# Mutations in an antibody Fv modelled against Burkholderia UDP-glucose 4-epimerase

The target was UDP-glucose 4-epimerase from Burkholderia, possibly a single domain of it.

Target sequence: MTISGELNEADWTVAIETVGVATGGYRCRVHVTVRSPDCRCEHVFPHHRVFATEREAALEGLRSGMTWVEMKKSDTFTY

Starting Fv, numbered sequentially along each chain: VH: QVQLVESGGGVVQPGGSLRLSCAASGFTFSDYDMHWVRQVPGKGLEWVAIIYSLRNFKYYADSVQGRFTISRDNSKKTLFLRMNSLRAEDTAVYYCAKESDDTPPFDYWGQGTLVTVSS VL: DIQMTQSPSTLSASVGDRVTITCRASQGISDYLAWYQQKPGKAPKLLIYKASTLQSGVPSRFSGSGSGTEFTLTITSLQPEDFATYYCQQHKSTPTFGQGTKVEIK

Folding the sequences together gives this model.
């Protein structure tokens, strides 16, 4: 497992694993953790798009992970 | 004009630590992804790490993962590389490098700072 | 990682010569390739990006060509200031550099 980037905050983490595809290009898998009083929520999901460069895949993976974190934190605090 | 000036290099024993700095000027530092690239004297170039302008997202070469930490202070327009658990193979001139607007290649480089790891 | 292999490693030439340096990638990199010039004691200087686009301020005697896995840097009339080491670099993935080609005076 090779992590192509990570962002750690006090209450959440996003780590990006990039994967080269046979036809040329890159996909990523997004590893997210949210830590709150109500949840230590962990999730791993793929990004479906294939990007021309590894950097593009990593950056878009990061954006997707931060979006997931924001949505999850809103769910965690809505009760 | 764009200037990048590295500092903090020196001689250190194996297992030691060192912190490199890169003072940047002549561009909006916070808008750009920044890199460290190293070169063993008389030999080739090896990319070391990137720090993105987006939320300081970081990525490292396998050879330094877990031992080196890239960081930045946008208010001081300064890029950093903290190097821990140094090994003989880390001996190199370390350059900071700015990405171009058309994401790599590196359009501006500092003049480098030498790190020597020897007993 | 994508490996970059340059040839030749060293090249002896005279002022006015046409010089050709090649760079091979271990897998397809499209046109995500740059060329750098480095003189002793100096940092690398970007010459060409996107395989064939000259960086601003670079003399027109430099040109780049290629796509996929095979790339060429050409200097059409070597000048005294062109004696240096040249590196290719791919940026389709984690950046990697060729081992360099030193162009020496004959």
């Amino acid at each position: 497992m090779t992590i192509s980037g990570e962002l750690n905050e006090a209450d959440w983490t996003v780590a990006i694993e990039t994967v080269g595809v046979a036809t040329g290009g890159y996909r990523c898998r997004v590893h997210v953790t949210v830590r709150s009083p109500d949840c230590r929520c962990e999730h791993v999901f793929p990004h479906h798009r294939v990007f021309a460069t590894e950097r593009e895949a990593a950056l878009e993976g990061l954006r997707s992970g931060m979006t997931w974190v924001e949505m999850k934190k809103s769910d965690t605090f809505t009760y | 004009q764009v200037q990048l000036v590295e500092s903090g290099g020196g001689v250190v024993q194996p297992g030691g630590s060192l912190r490199l700095s890169c003072a940047a000027s002549g561009f909006t530092f916070s808008d750009y992804d920044m890199h460290w690239v190293r070169q063993v004297p008389g030999k080739g170039l090896e990319w070391v790490a990137i720090i993105y302008s987006l939320r300081n997202f970081k990525y490292y070469a396998d050879s330094v993962q877990g031992r080196f930490t890239i960081s930045r202070d946008n208010s001081k327009k300064t890029l950093f590389l903290r190097m821990n658990s140094l090994r003989a193979e880390d001996t190199a001139v370390y350059y900071c490098a700015k990405e171009s607007d058309d994401t790599p290649p590196f359009d501006y480089w500092g003049q480098g700072t030498l790190v020597t790891v020897s007993s | 990682d994508i490996q970059m292999t340059q040839s030749p490693s060293t090249l002896s030439a005279s002022v006015g010569d046409r010089v050709t340096i090649t760079c091979r990638a271990s897998q397809g990199i499209s046109d995500y390739l740059a060329w750098y010039q480095q003189k002793p004691g100096k940092a690398p200087k970007l010459l060409i990006y996107k395989a064939s686009t000259l960086q601003s301020g670079v003399p027109s005697r430099f040109s780049g060509s290629g796509s996929g896995t095979e790339f060429t840097l050409t200097i059409t009339s070597l000048q005294p200031e062109d004696f240096a080491t040249y590196y290719c670099q791919q940026h389709k993935s984690t950046p990697t550099f060729g081992q360099g080609t030193k162009v020496e005076i004959k």

All structures and changes in binding described here were computed, and none was measured.

## The heavy-chain loops CDR-H3 and CDR-H2

Mutating heavy Pro105 to Asp increased predicted affinity. Neither residue at this CDR-H3 position made a steady contact with the target, so contacts did not explain the gain. The mutant became the parent, the best design so far and the basis for further mutations.

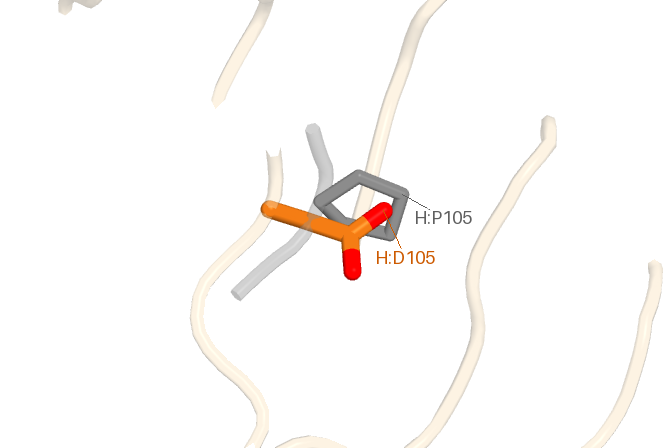
Heavy Pro105 to Asp, with no target residue near enough to draw; close-ups show the old side chain in gray, the new one in orange and target residues in blue. In every panel, a dashed line is a polar contact in that particular model; some don't hold up in repeat predictions, and the text doesn't count them.

Heavy Arg55 to Asp, in CDR-H2, was predicted to destabilize the complex greatly. The arginine had rested against target Met66, whereas the mutant could not be placed on the target with confidence. Arginine has a long hydrocarbon stem that can cover a methionine, and a short, charged aspartate was probably a poor substitute. The parent was retained.

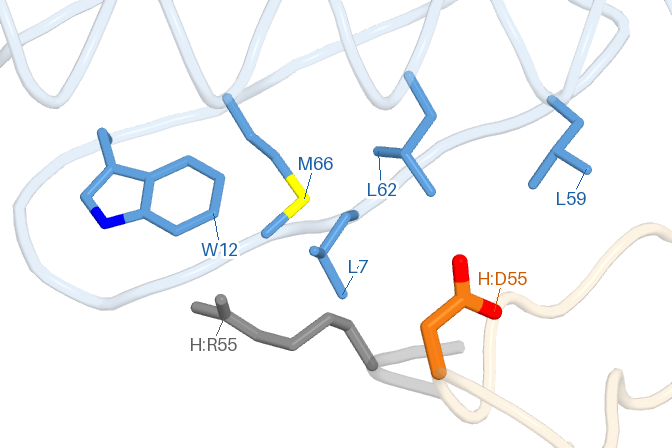
Heavy Arg55 to Asp, with target Leu7, Trp12, Leu59, Leu62 and Met66.

With heavy Leu54 changed to Tyr, predicted binding was stronger. In the parent, this CDR-H2 leucine had packed only on target Leu62, while the tyrosine also reached Leu59 and Arg63, suggesting that the broad ring covered the helix better. Nearby, heavy Tyr52 gained a hydrogen bond to the backbone of target Arg55, and heavy Arg55 gained packing on target Leu7 and a salt bridge to Glu70. Some contacts with target Ser4, Glu6 and Ala58 were lost. Tyr54 was carried forward.

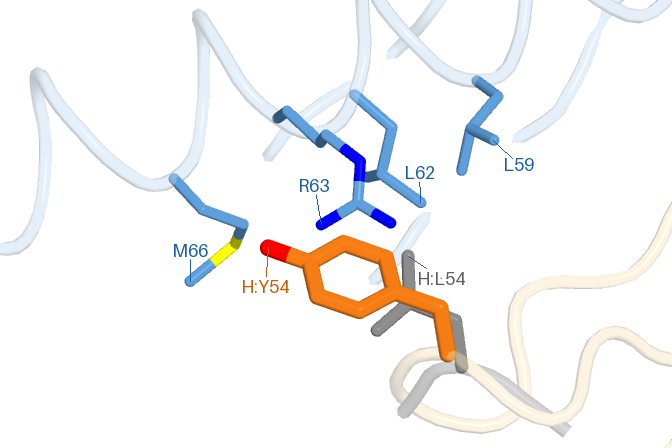
Heavy Leu54 to Tyr, with target Leu59, Leu62, Arg63 and Met66.

The double mutant of heavy Tyr52 to Leu and heavy Arg55 to Leu was predicted to stabilize the complex. Tyr52 had packed on target Arg55 and Leu59 and bonded to the Arg55 backbone, while Leu52 only grazed those residues and Leu62. Heavy Leu55 preserved the packing on target Leu7 and Met66 without the salt bridge to Glu70. Leucine plausibly suited that nonpolar patch, but this mutant could not show which mutation was responsible. Both entered the parent.

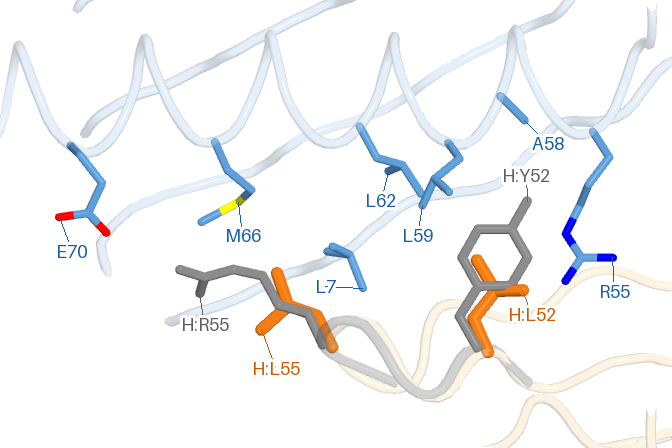
Heavy Tyr52 to Leu and Arg55 to Leu, with target Leu7, Arg55, Ala58, Leu59, Leu62, Met66 and Glu70.

Combining heavy Tyr54 to Leu with heavy Ser100 to Gly sharply decreased predicted affinity. Position 54 lost target Leu59 and Arg63 and kept only Leu62, while position 100 in CDR-H3 had no steady contact in either form. The loss agreed with the earlier preference for Tyr54, although a more flexible loop at the glycine may also have contributed. Neither mutation was kept.

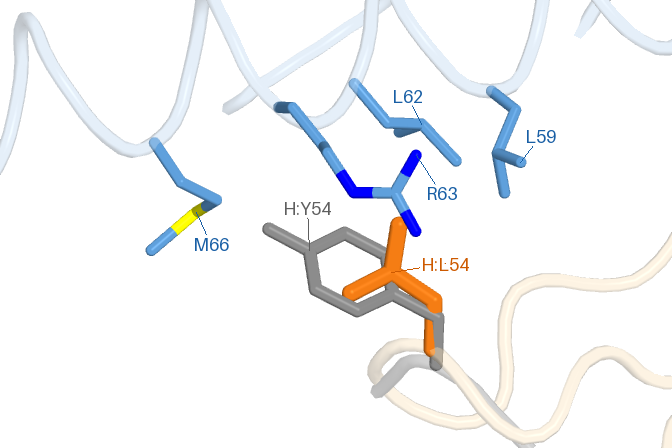
Heavy Tyr54 to Leu, with target Leu59, Leu62, Arg63 and Met66.

## The light-chain loops CDR-L3 and CDR-L1

Light Ser93 to Lys, in CDR-L3, made predicted binding much weaker. The serine had just brushed target Tyr26 and Glu54. The lysine packed on both, and light Thr94 gained a hydrogen bond to Glu54, so the contacts did not account for the result. The lysine formed no salt bridge despite the nearby glutamate, and it was discarded.

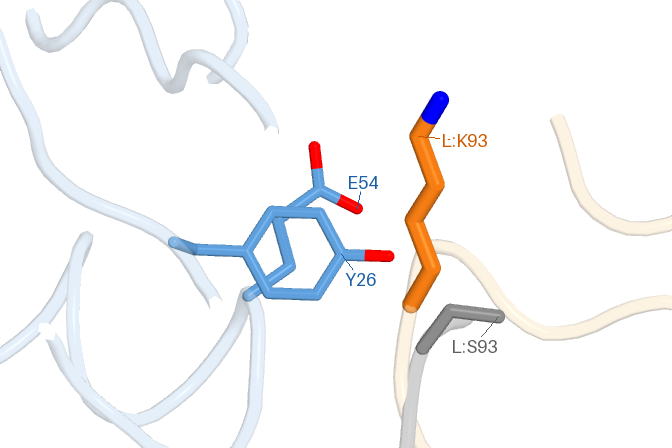
Light Ser93 to Lys, with target Tyr26 and Glu54.

For light Ser93 to Pro, predicted affinity decreased steeply. The serine's slight contacts gave way to a model with no reliable binding position. Proline restricts the backbone and may have distorted a stretch in which light Lys92 and Thr94 used backbone hydrogen bonds to hold target Glu54. Ser93 remained.

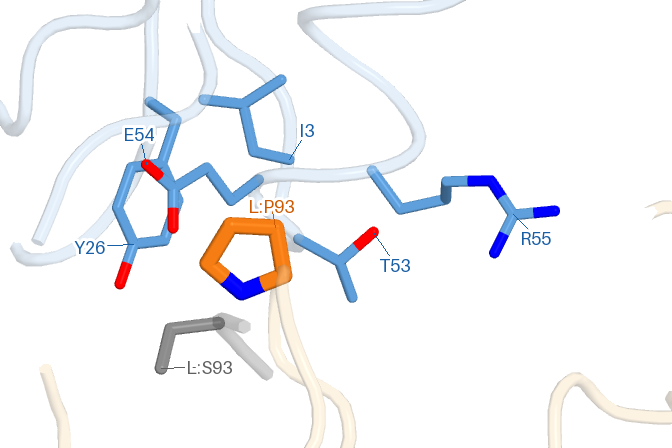
Light Ser93 to Pro, laid onto the parent's pose, with target Ile3, Tyr26, Thr53, Glu54 and Arg55.

Changing light Tyr32 to Phe left predicted binding about the same. Both rings at this CDR-L1 position lay against target Ala52 and Thr53, which suggested that the hydroxyl added little. The parent kept its tyrosine.

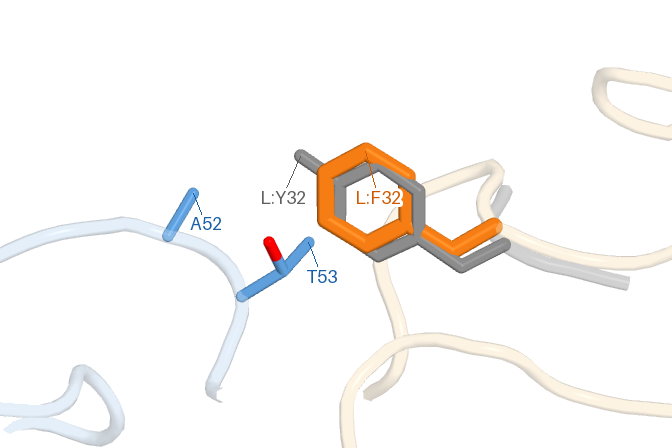
Light Tyr32 to Phe, with target Ala52 and Thr53.

## The heavy-chain surface around target Arg55 and Leu62

Heavy Leu55 to Val weakened predicted binding. Leucine had spanned target Leu7 and Met66, but valine reached only Leu7, and heavy Tyr54 also lost its contact with target Leu59. Taken with the aspartate mutant, this suggested that the site needed length as well as nonpolar surface. Leu55 was retained.

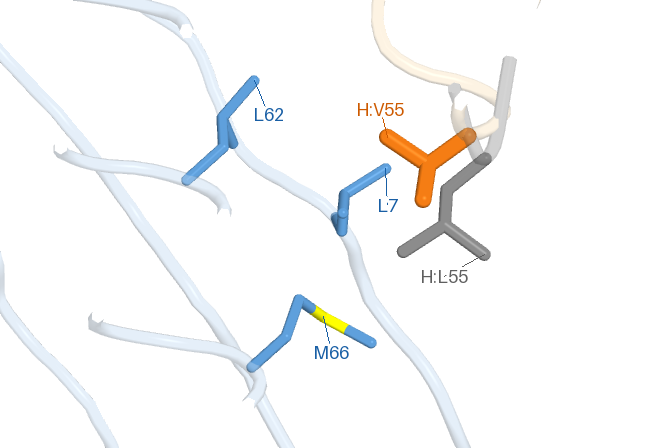
Heavy Leu55 to Val, with target Leu7, Leu62 and Met66.

Heavy Leu52 to Asp, paired with heavy Pro104 to Tyr, was predicted to destabilize the complex severely. Asp52 kept only a faint contact with target Leu59, while Tyr104 in CDR-H3 packed on target Arg55, which the proline had scarcely reached. Heavy Ile50, Leu55 and Phe57 gained contacts, but heavy Tyr54 lost target Leu59 and Leu62, and Phe57 lost Glu6. Either a charge beside the target's leucines or the bulk of the new ring could have been responsible. The pair was dropped.

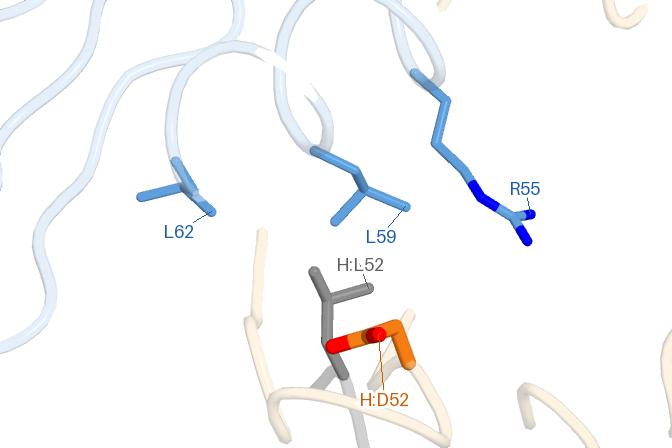
Heavy Leu52 to Asp, with target Arg55, Leu59 and Leu62.

When heavy Asp33 in CDR-H1 was changed to His, predicted affinity fell markedly. A salt bridge to target Arg55 became a hydrogen bond. Light Ser93 gained packing on target Glu54, but heavy Tyr54 lost target Leu59 and Arg63, and light Tyr32 lost Ala52. These scattered losses suggested that the larger imidazole disturbed the wider fit. The parent was unchanged.

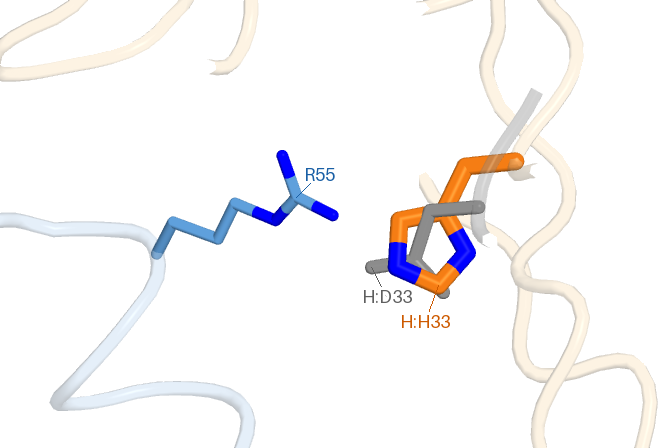
Heavy Asp33 to His, with target Arg55.

Heavy Tyr59 to Phe, in CDR-H2, had no clear effect on predicted affinity. The ring stayed on target Ile3, and both it and heavy Leu52 gained packing on target Arg55. The hydroxyl appeared dispensable in this parent, but removing it offered no advantage, and Tyr59 stayed.

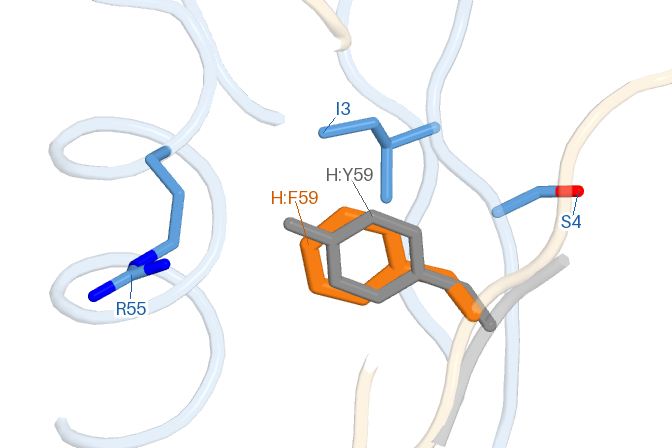
Heavy Tyr59 to Phe, with target Ile3, Ser4 and Arg55.

Predicted binding was stronger for heavy Asp33 to Ser together with heavy Ile50 to Thr. Ser33 replaced the salt bridge to target Arg55 with a hydrogen bond, and Thr50 in CDR-H2 gave up the isoleucine's marginal contact with that residue. Heavy Leu52 now packed on target Arg55, and heavy Trp47 in the framework met target Met1. The smaller side chains may have let the arginine settle better, though neither mutation was tested alone. The salt bridge was evidently not essential here, so size may have mattered more than charge in the histidine mutant. This pair joined the parent.

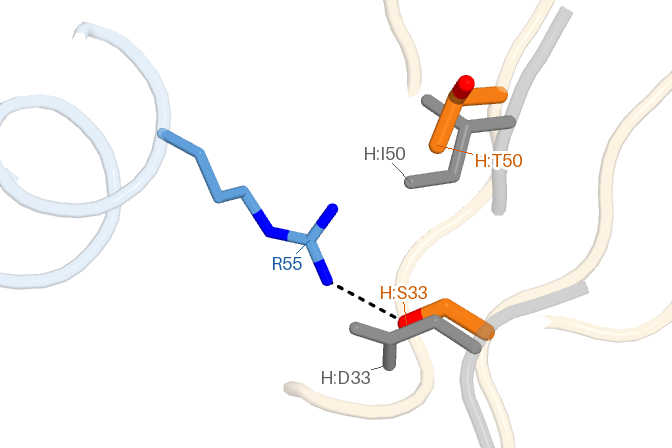
Heavy Asp33 to Ser and Ile50 to Thr, with target Arg55.

Returning heavy Leu52 to Tyr greatly decreased predicted affinity. The tyrosine kept the packing on target Arg55 and added Leu59, but target Met1 lost its packing with heavy Trp47 and its backbone hydrogen bond with light Asp1. The ring may have been too bulky for the close fit of this parent. Leu52 was kept, and the result hinted that it had contributed to the earlier double-leucine gain.

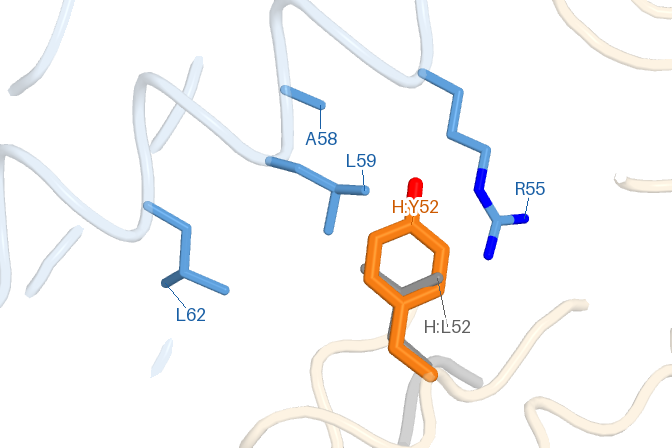
Heavy Leu52 to Tyr, with target Arg55, Ala58, Leu59 and Leu62.

Heavy Phe57 to Tyr, in CDR-H2, gave far weaker predicted binding. The phenylalanine had nestled among target Gly5, Glu6, Leu7, Ile16 and Leu62. Tyrosine added a hydrogen bond to the Gly5 backbone but lost Leu7, and the Fv shifted on the target. Target Met1 also lost contacts with heavy Trp47, light Asp1 and light Thr94. This largely nonpolar site probably could not accept a hydroxyl without displacing the ring, and Phe57 was retained.

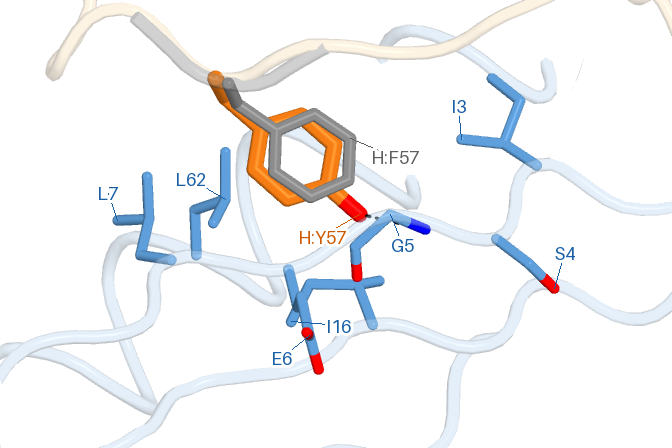
Heavy Phe57 to Tyr, with target Ile3, Ser4, Gly5, Glu6, Leu7, Ile16 and Leu62.

## The interface as a whole

The best design carried heavy Ser33, Thr50, Leu52, Tyr54, Leu55 and Asp105, with the light chain unchanged. Its interface was modelled with confidence, and its predicted binding was far stronger than that of the starting Fv.

Final Fv: VH: QVQLVESGGGVVQPGGSLRLSCAASGFTFSDYSMHWVRQVPGKGLEWVATILSYLNFKYYADSVQGRFTISRDNSKKTLFLRMNSLRAEDTAVYYCAKESDDTPDFDYWGQGTLVTVSS VL: DIQMTQSPSTLSASVGDRVTITCRASQGISDYLAWYQQKPGKAPKLLIYKASTLQSGVPSRFSGSGSGTEFTLTITSLQPEDFATYYCQQHKSTPTFGQGTKVEIK

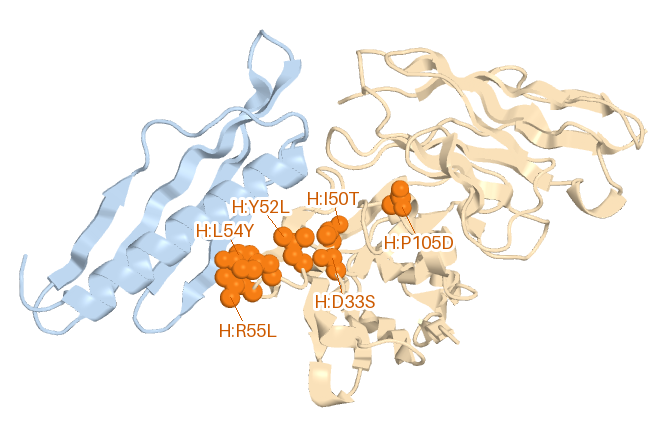
The final complex, with the target in pale blue, the Fv in pale orange and side chains that differ from the start as orange spheres.

The predictions favored a well-fitted, mostly nonpolar CDR-H2. This meant tyrosine at heavy 54 across target Leu59, Leu62 and Arg63, leucine at heavy 55 bridging Leu7 and Met66, and phenylalanine at heavy 57 between the target's strands and Leu62. Around target Arg55, they favored leucine at heavy 52 and the small, polar pair of heavy Ser33 and Thr50, with heavy Glu99 supplying a salt bridge. Aspartate was preferred to proline at heavy 105, for no reason visible in the contacts.

On the light chain, Lys92 and Thr94 held the backbone and surroundings of target Glu54, and serine was favored between them. Either tyrosine or phenylalanine served at light 32 and heavy 59. The predictions argued against short side chains at heavy 55, histidine at heavy 33, tyrosine at heavy 52 or 57, and lysine or proline at light 93. Extra local contacts were a poor guide, particularly when they cost contacts along the helix or at target Met1.